# Side-chain chemistry of a minibinder against a Moritella HPt domain-containing protein

A helical surface that mixes aromatic and aliphatic side chains with charged ones poses a double problem: a binder must cover the nonpolar groups without stranding their polar neighbours. The site on the HPt domain-containing protein of an unclassified Moritella presented such a surface.

Target sequence: MFIDISDNVRHFFWHYSQERRLPLYQALVGELVNISSETGLVENIDQLNALKHQLKGICRYLSLEFDAQIEVITRRQQLHCMVEHIHGQVVAIADEL

Starting binder sequence: MSLSMKKALDLLKRGSEKDVEVAKLIVQFALPRTDSSEIDKGSKEERIQKLLKLIEEYLKANQ

This is the structural model for those sequences.
């Protein structure tokens, strides 16, 4: 995935006051870390599809239309790379929150 | 208790409309199969009780 999503992430948090951003940030980062860790444990397609479903939900909240890009993922490393990209972009805006 | 769910509980204790919305998002990040339309039905107090129940079930399942 080669898409810069920084503006989408900023826009999501800018709807909320400062005091509400921290708990949202922690929840979002926590779930991305959970998905990333679980990609390394995937042993079958059902486990992969469950993680794909979780990531689609997160992307929709960030206003990222990634359903098609996630749907075509067939291997755990592909999903891991995408989750890590999104995770890294969310972490990169922490100082702005 | 997970840190995110503790913060969701704190928001629900405050109970403003925006606090309830943020608590809902925290819950839905952890429980993405939860039907958002079911959570959004009812008065603010009814929505708070639904979210409290989901948080309680989440914490019990993850002990």
């Amino acid at each position: 995935m080669f898409i810069d999503i920084s503006d989408n992430v900023r826009h999501f948090f800018w709807h909320y006051s400062q005091e509400r951003r921290l708990p949202l940030y922690q929840a979002l980062v926590g779930e991305l870390v959970n998905i990333s860790s679980e990609t390394g444990l995937v042993e079958n397609i059902d486990q992969l599809n469950a993680l794909k479903h979780q990531l689609k939900g997160i992307c929709r909240y960030l206003s990222l239309e990634f359903d098609a890009q996630i749907e075509v993922i067939t291997r755990r490393q592909q999903l891991h790379c995408m989750v890590e990209h999104i995770h890294g972009q969310v972490v990169a805006i922490a100082d702005e929150l | 208790m997970s840190l995110s769910m503790k913060k969701a509980l704190d928001l629900l204790k405050r109970g403003s409309e925006k606090d309830v919305e943020v608590a809902k998002l925290i819950v839905q990040f952890a429980l993405p199969r939860t039907d958002s339309s079911e959570i959004d039905k009812g008065s603010k107090e009814e929505r708070i009780q639904k979210l409290l129940k989901l948080i309680e079930e989440y914490l019990k399942a993850n002990q």

The binder's second helix lay across target Phe12, Leu24, Ala27, Leu28 and Tyr61, with target Arg20 near one end and Gln54 near the other. Each design was made from, and compared with, the best variant so far, termed the reference. All structures and binding outcomes were computational estimates, and none was measured.

## Lys18 to Glu and Leu25 to Val

Mutating Lys18 to Glu and Leu25 to Val in the second helix made predicted binding much stronger. Lys18 had rested against target Arg20, a like charge, whereas Glu18 formed a salt bridge with it and hydrogen bonds to target Ser17. The smaller Val25 still met target Phe12, Leu24 and Tyr61 but no longer reached Tyr16. Charge pairing plausibly helped, although neither mutation was tested alone. This design became the reference.

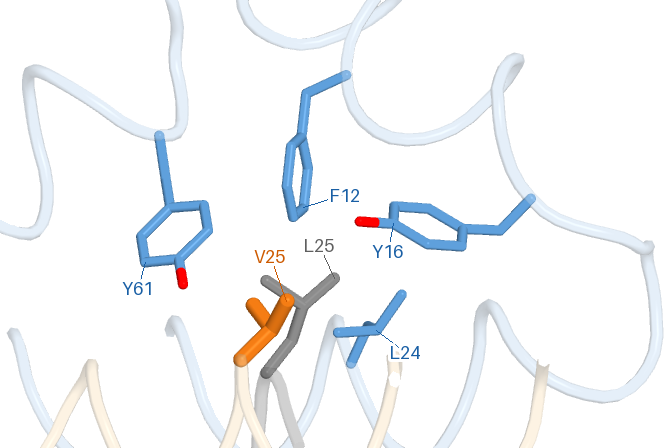
Leu25 to Val, with the old side chain gray, the new one orange, and target Phe12, Tyr16, Leu24 and Tyr61 blue. Throughout, dashed lines are the polar contacts of just the one model drawn; only those that persist from model to model count as bonds in the text.

## Phe29 to Asn and Arg33 to Thr

Phe29 to Asn with Arg33 to Thr was predicted to be very harmful. From the second helix, Phe29 had contacted target Phe12, Ala27, Leu28, Glu31, Ile58 and Tyr61, while Arg33 in the following loop had met target His53. The mutant could not be placed reliably, perhaps because asparagine could not cover that largely nonpolar patch.

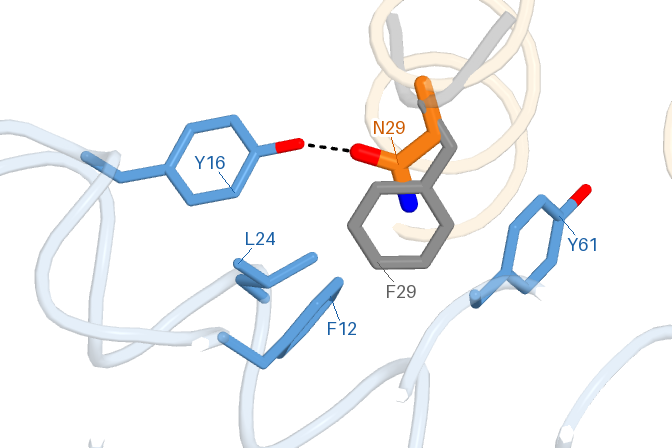
Phe29 to Asn near target Phe12, Tyr16, Leu24 and Tyr61, with the old binder overlaid on the new pose.

## Glu18 to Ile and Phe29 to His

With Glu18 to Ile and Phe29 to His, predicted binding was weaker. The binder changed pose: Ile18 lay against target Leu28 and Tyr61, and His29 found no consistent partner. Losing both the salt bridge and the phenyl ring probably undermined the original arrangement.

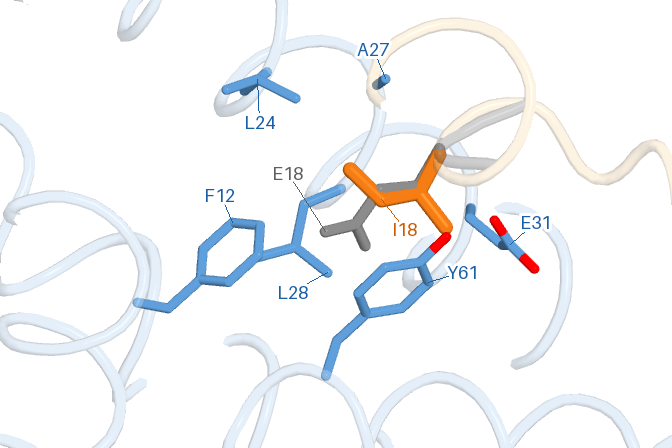
Glu18 to Ile near target Leu28, Glu31 and Tyr61, with the old binder overlaid on the new pose.

## Val22 to Gly and Phe29 to Ser

The design combining Val22 to Gly and Phe29 to Ser was far less likely to bind, by the model. Val22 had nestled among target Tyr16, Arg20 and Leu24. Both mutations removed nonpolar surface, and glycine tends to destabilize helices, which may explain why no dependable complex emerged.

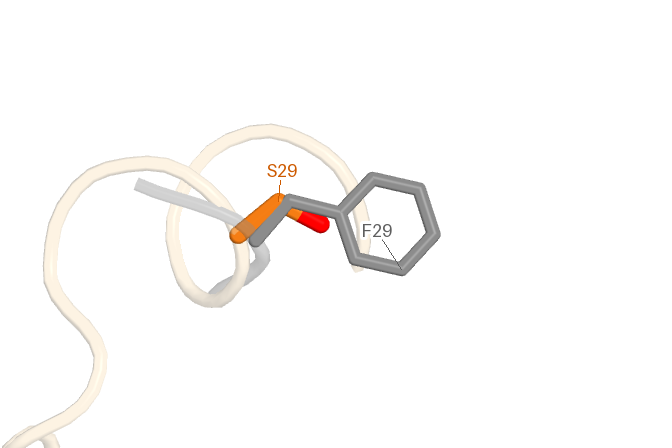
Phe29 to Ser, with the old binder overlaid on the new pose and no target residue close enough to draw.

## Gln28 to Phe

Gln28 to Phe, in the second helix, was predicted to be helpful. Glutamine had both touched and hydrogen-bonded to target Tyr61, whereas phenylalanine kept only the packing. Contact between aromatic rings may have outweighed the lost bond. Phe28 was carried into the reference.

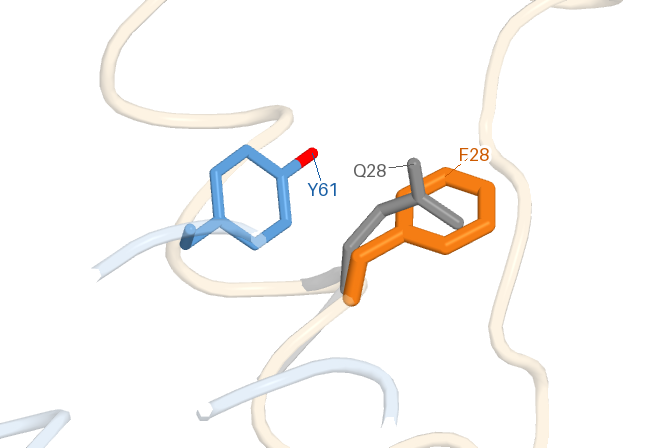
Gln28 to Phe beside target Tyr61.

## Glu18 to Asp and Pro32 to Leu

Glu18 to Asp with Pro32 to Leu gave much weaker predicted binding and an uncertain pose. Aspartate kept the charge but may have been too short for target Ser17 and Arg20. Alternatively, replacing the rigid proline beside target Ala50 may have loosened the binder's loop.

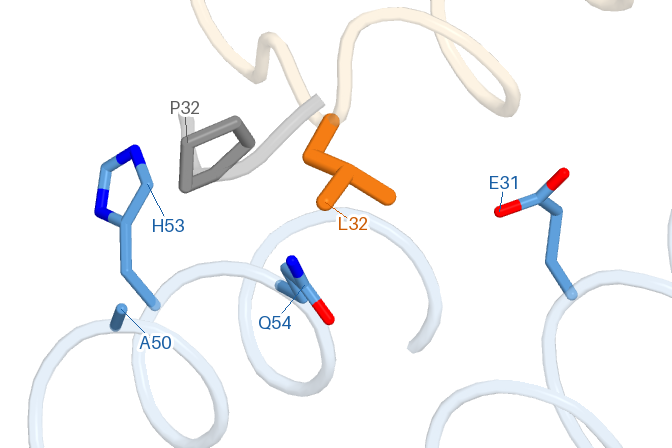
Pro32 to Leu near target Glu31, Ala50, His53 and Gln54.

## Val22 to Trp and Thr34 to His

Mutating Val22 to Trp and Thr34 to His made binding far less likely, by the model. Loop residue Thr34 had touched target His53 and Lys56, and tryptophan may have been too bulky for valine's place beside target Leu24. Without a trustworthy pose, the cause remained open.

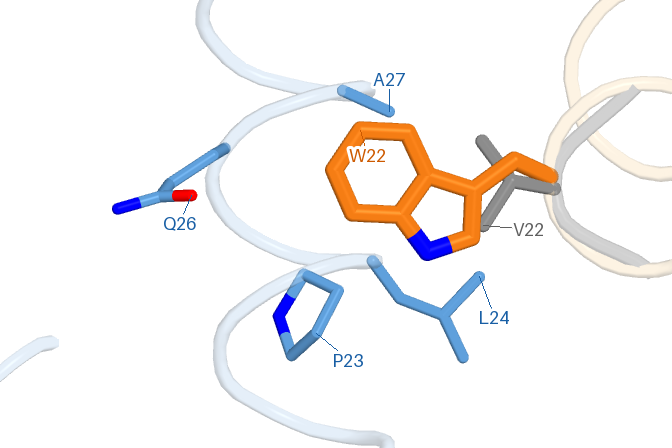
Val22 to Trp near target Pro23, Leu24, Gln26 and Ala27, with the old binder overlaid on the new pose.

## Ala30 to Trp and Arg33 to Gln

Together, Ala30 to Trp and Arg33 to Gln were predicted to be severely harmful. Ala30 had sat against target Glu31 at the end of the second helix, while Arg33 had only grazed the target. Crowding by tryptophan was plausible, but the mutant's placement was too uncertain to confirm it.

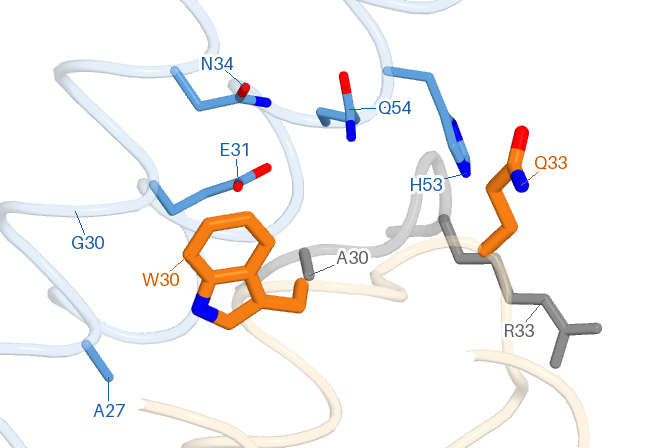
Ala30 to Trp and Arg33 to Gln near target Ala27, Glu31, His53 and Gln54.

## Asp19 to Gln and Phe29 to Trp

After Asp19 to Gln and Phe29 to Trp, predicted binding was far weaker, with no reliable pose. Glutamine could not reproduce the salt bridge from Asp19 to target Arg20, and the larger indole may have fitted poorly where the phenyl ring had been.

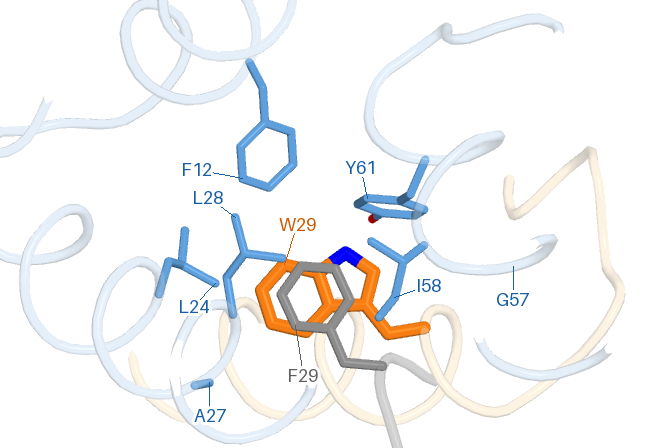
Phe29 to Trp near target Phe12, Leu28, Ile58 and Tyr61.

## Pro32 to Gln

Pro32 to Gln alone was predicted to be very harmful. Proline had rested on target Ala50, whereas glutamine merely brushed target Ala50, His53 and Gln54. A long, flexible side chain apparently served this loop less well than a compact ring.

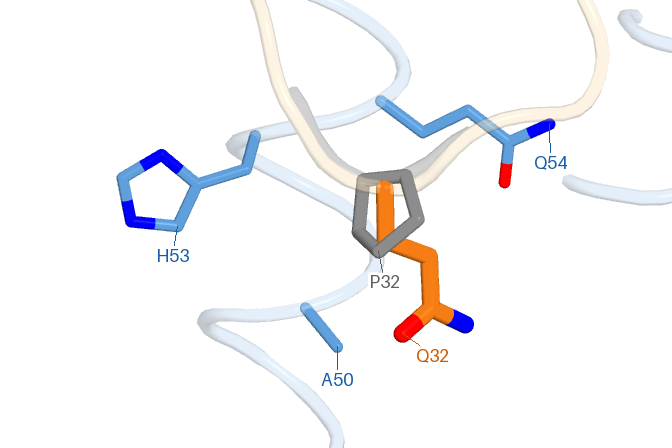
Pro32 to Gln beside target Ala50, His53 and Gln54.

## Phe29 to Asn

By itself, Phe29 to Asn left the design far less likely to bind, by the model. Broad aromatic contact gave way to an unresolved pose. This mutation therefore sufficed for a large loss, supporting a role for Phe29 as a hydrophobic anchor.

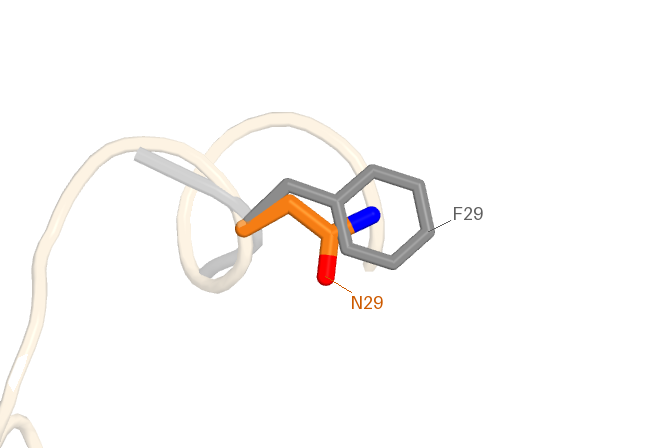
Phe29 to Asn, with the old binder overlaid on the new pose and no target residue within drawing distance.

## Phe28 to Asp and Leu31 to Tyr

Phe28 to Asp with Leu31 to Tyr produced stronger predicted binding. Asp28 restored a hydrogen bond to target Tyr61 while still lying against it. In the loop, Leu31 had skimmed target Gln54, and Tyr31 made no persistent contact. Elsewhere, binder Ser4 gained a hydrogen bond to target Glu31. The new bonds may have helped, but the mutations' contributions could not be separated. Both entered the reference.

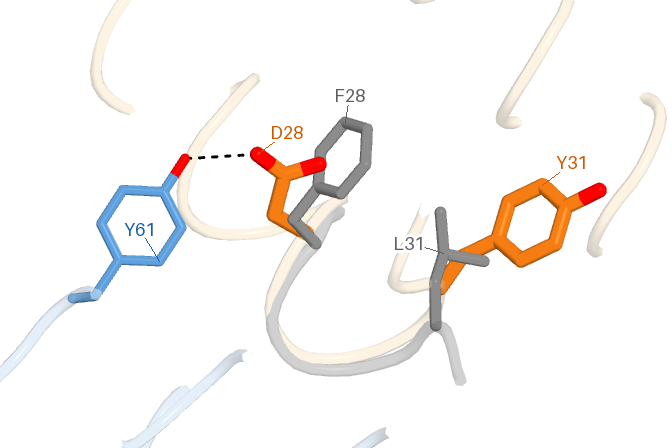
Phe28 to Asp and Leu31 to Tyr, shown with target Tyr61.

## Ser4 to His and Pro32 to Thr

Ser4 to His, in the first helix, with Pro32 to Thr was predicted to be harmful. His4 kept the hydrogen bond to target Glu31 and added contact with target Ala27 and Gly30. Thr32 met target Ala50 and Gln54, where proline had met His53 and Gln54. These contacts did not readily explain the decline, although binder Lys7 lost its hydrogen bond to target Gln26.

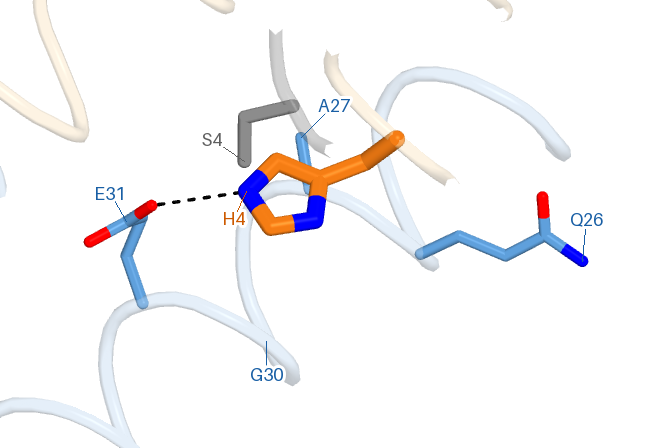
Ser4 to His near target Gln26, Ala27, Gly30 and Glu31.

## Ser4 to Ile and Ser16 to Asp

Combining Ser4 to Ile with Ser16 to Asp weakened predicted binding. Ile4 touched target Ala27 but lost the hydrogen bond to target Glu31. In the loop before the second helix, Asp16 replaced a hydrogen bond to target Arg20 with a salt bridge, perhaps adding little because binder Glu18 and Asp19 already paired with that arginine.

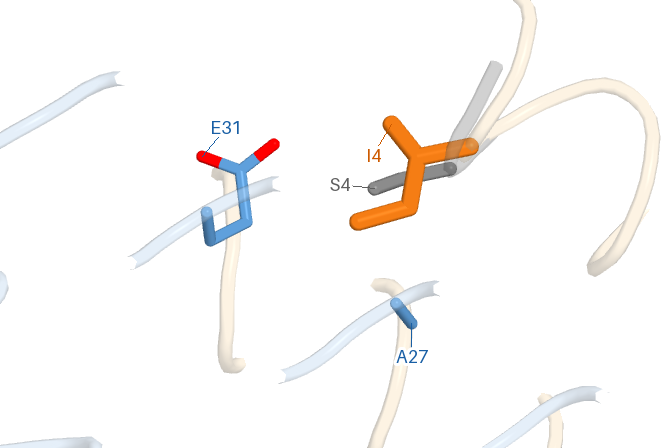
Ser4 to Ile beside target Ala27 and Glu31.

## Ser4 to His

With Ser4 to His alone, predicted binding was much weaker. The hydrogen bond to target Glu31 persisted and His4 reached target Ala27, while binder Lys7 shifted from target Gln26 to Pro23. Added bulk may have displaced the first helix, though the contacts left this unclear. The milder loss alongside Thr32 suggested that threonine had partly compensated.

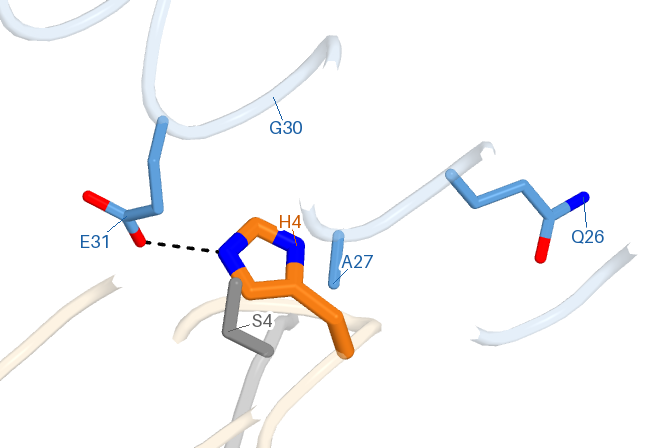
Ser4 to His beside target Gln26, Ala27, Gly30 and Glu31.

## Glu18 to Leu and Glu21 to Met

Glu18 to Leu with Glu21 to Met made binding far less likely, by the model. Leu18 still touched target Arg20 but forfeited the salt bridge and the hydrogen bonds to target Ser17. Met21, also in the second helix, lost contact with target Tyr16. This polar edge appeared ill suited to hydrophobic replacements.

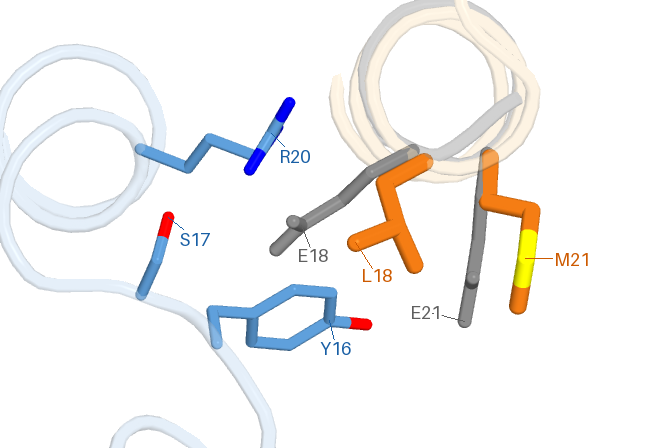
Glu18 to Leu and Glu21 to Met near target Tyr16, Ser17 and Arg20.

## What the target asked of a binder

The best design carried Lys18 to Glu, Leu25 to Val, Gln28 to Asp and Leu31 to Tyr. Its interface was confidently modelled, and its predicted binding was much stronger than that of the starting binder.

Final binder sequence: MSLSMKKALDLLKRGSEEDVEVAKVIVDFAYPRTDSSEIDKGSKEERIQKLLKLIEEYLKANQ

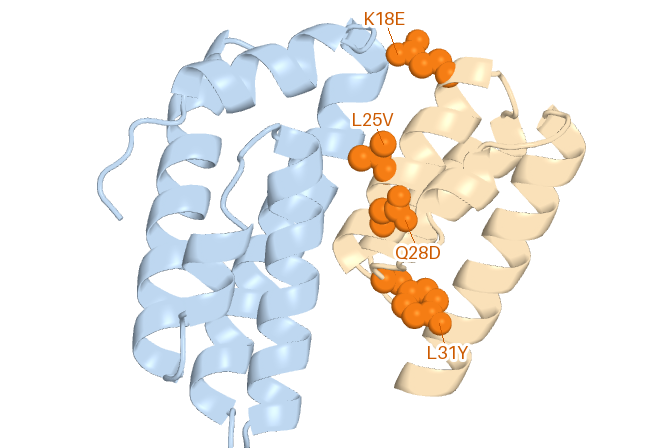
The final complex, with the target pale blue, the binder pale orange and side chains differing from the start as orange spheres.

The predictions favored a nonpolar face on the binder's second helix, with Phe29 as its anchor and the aliphatic Val22, Val25 and Ile26 alongside. Around that face they favored polar partners: binder Glu18 and Asp19 for target Arg20, and a small hydrogen-bonding Ser4 for target Glu31. Binder position 28 accommodated either phenylalanine or, together with Tyr31, aspartate against target Tyr61, while proline suited loop position 32.

The predictions weighed most directly against Asn29, Gln32 and His4 in the binder, each tested alone. Paired mutations suggested, less firmly, avoiding other replacements of Phe29, glycine or tryptophan at position 22, bulk at position 30, and shortening or removing the acidic side chain at position 18.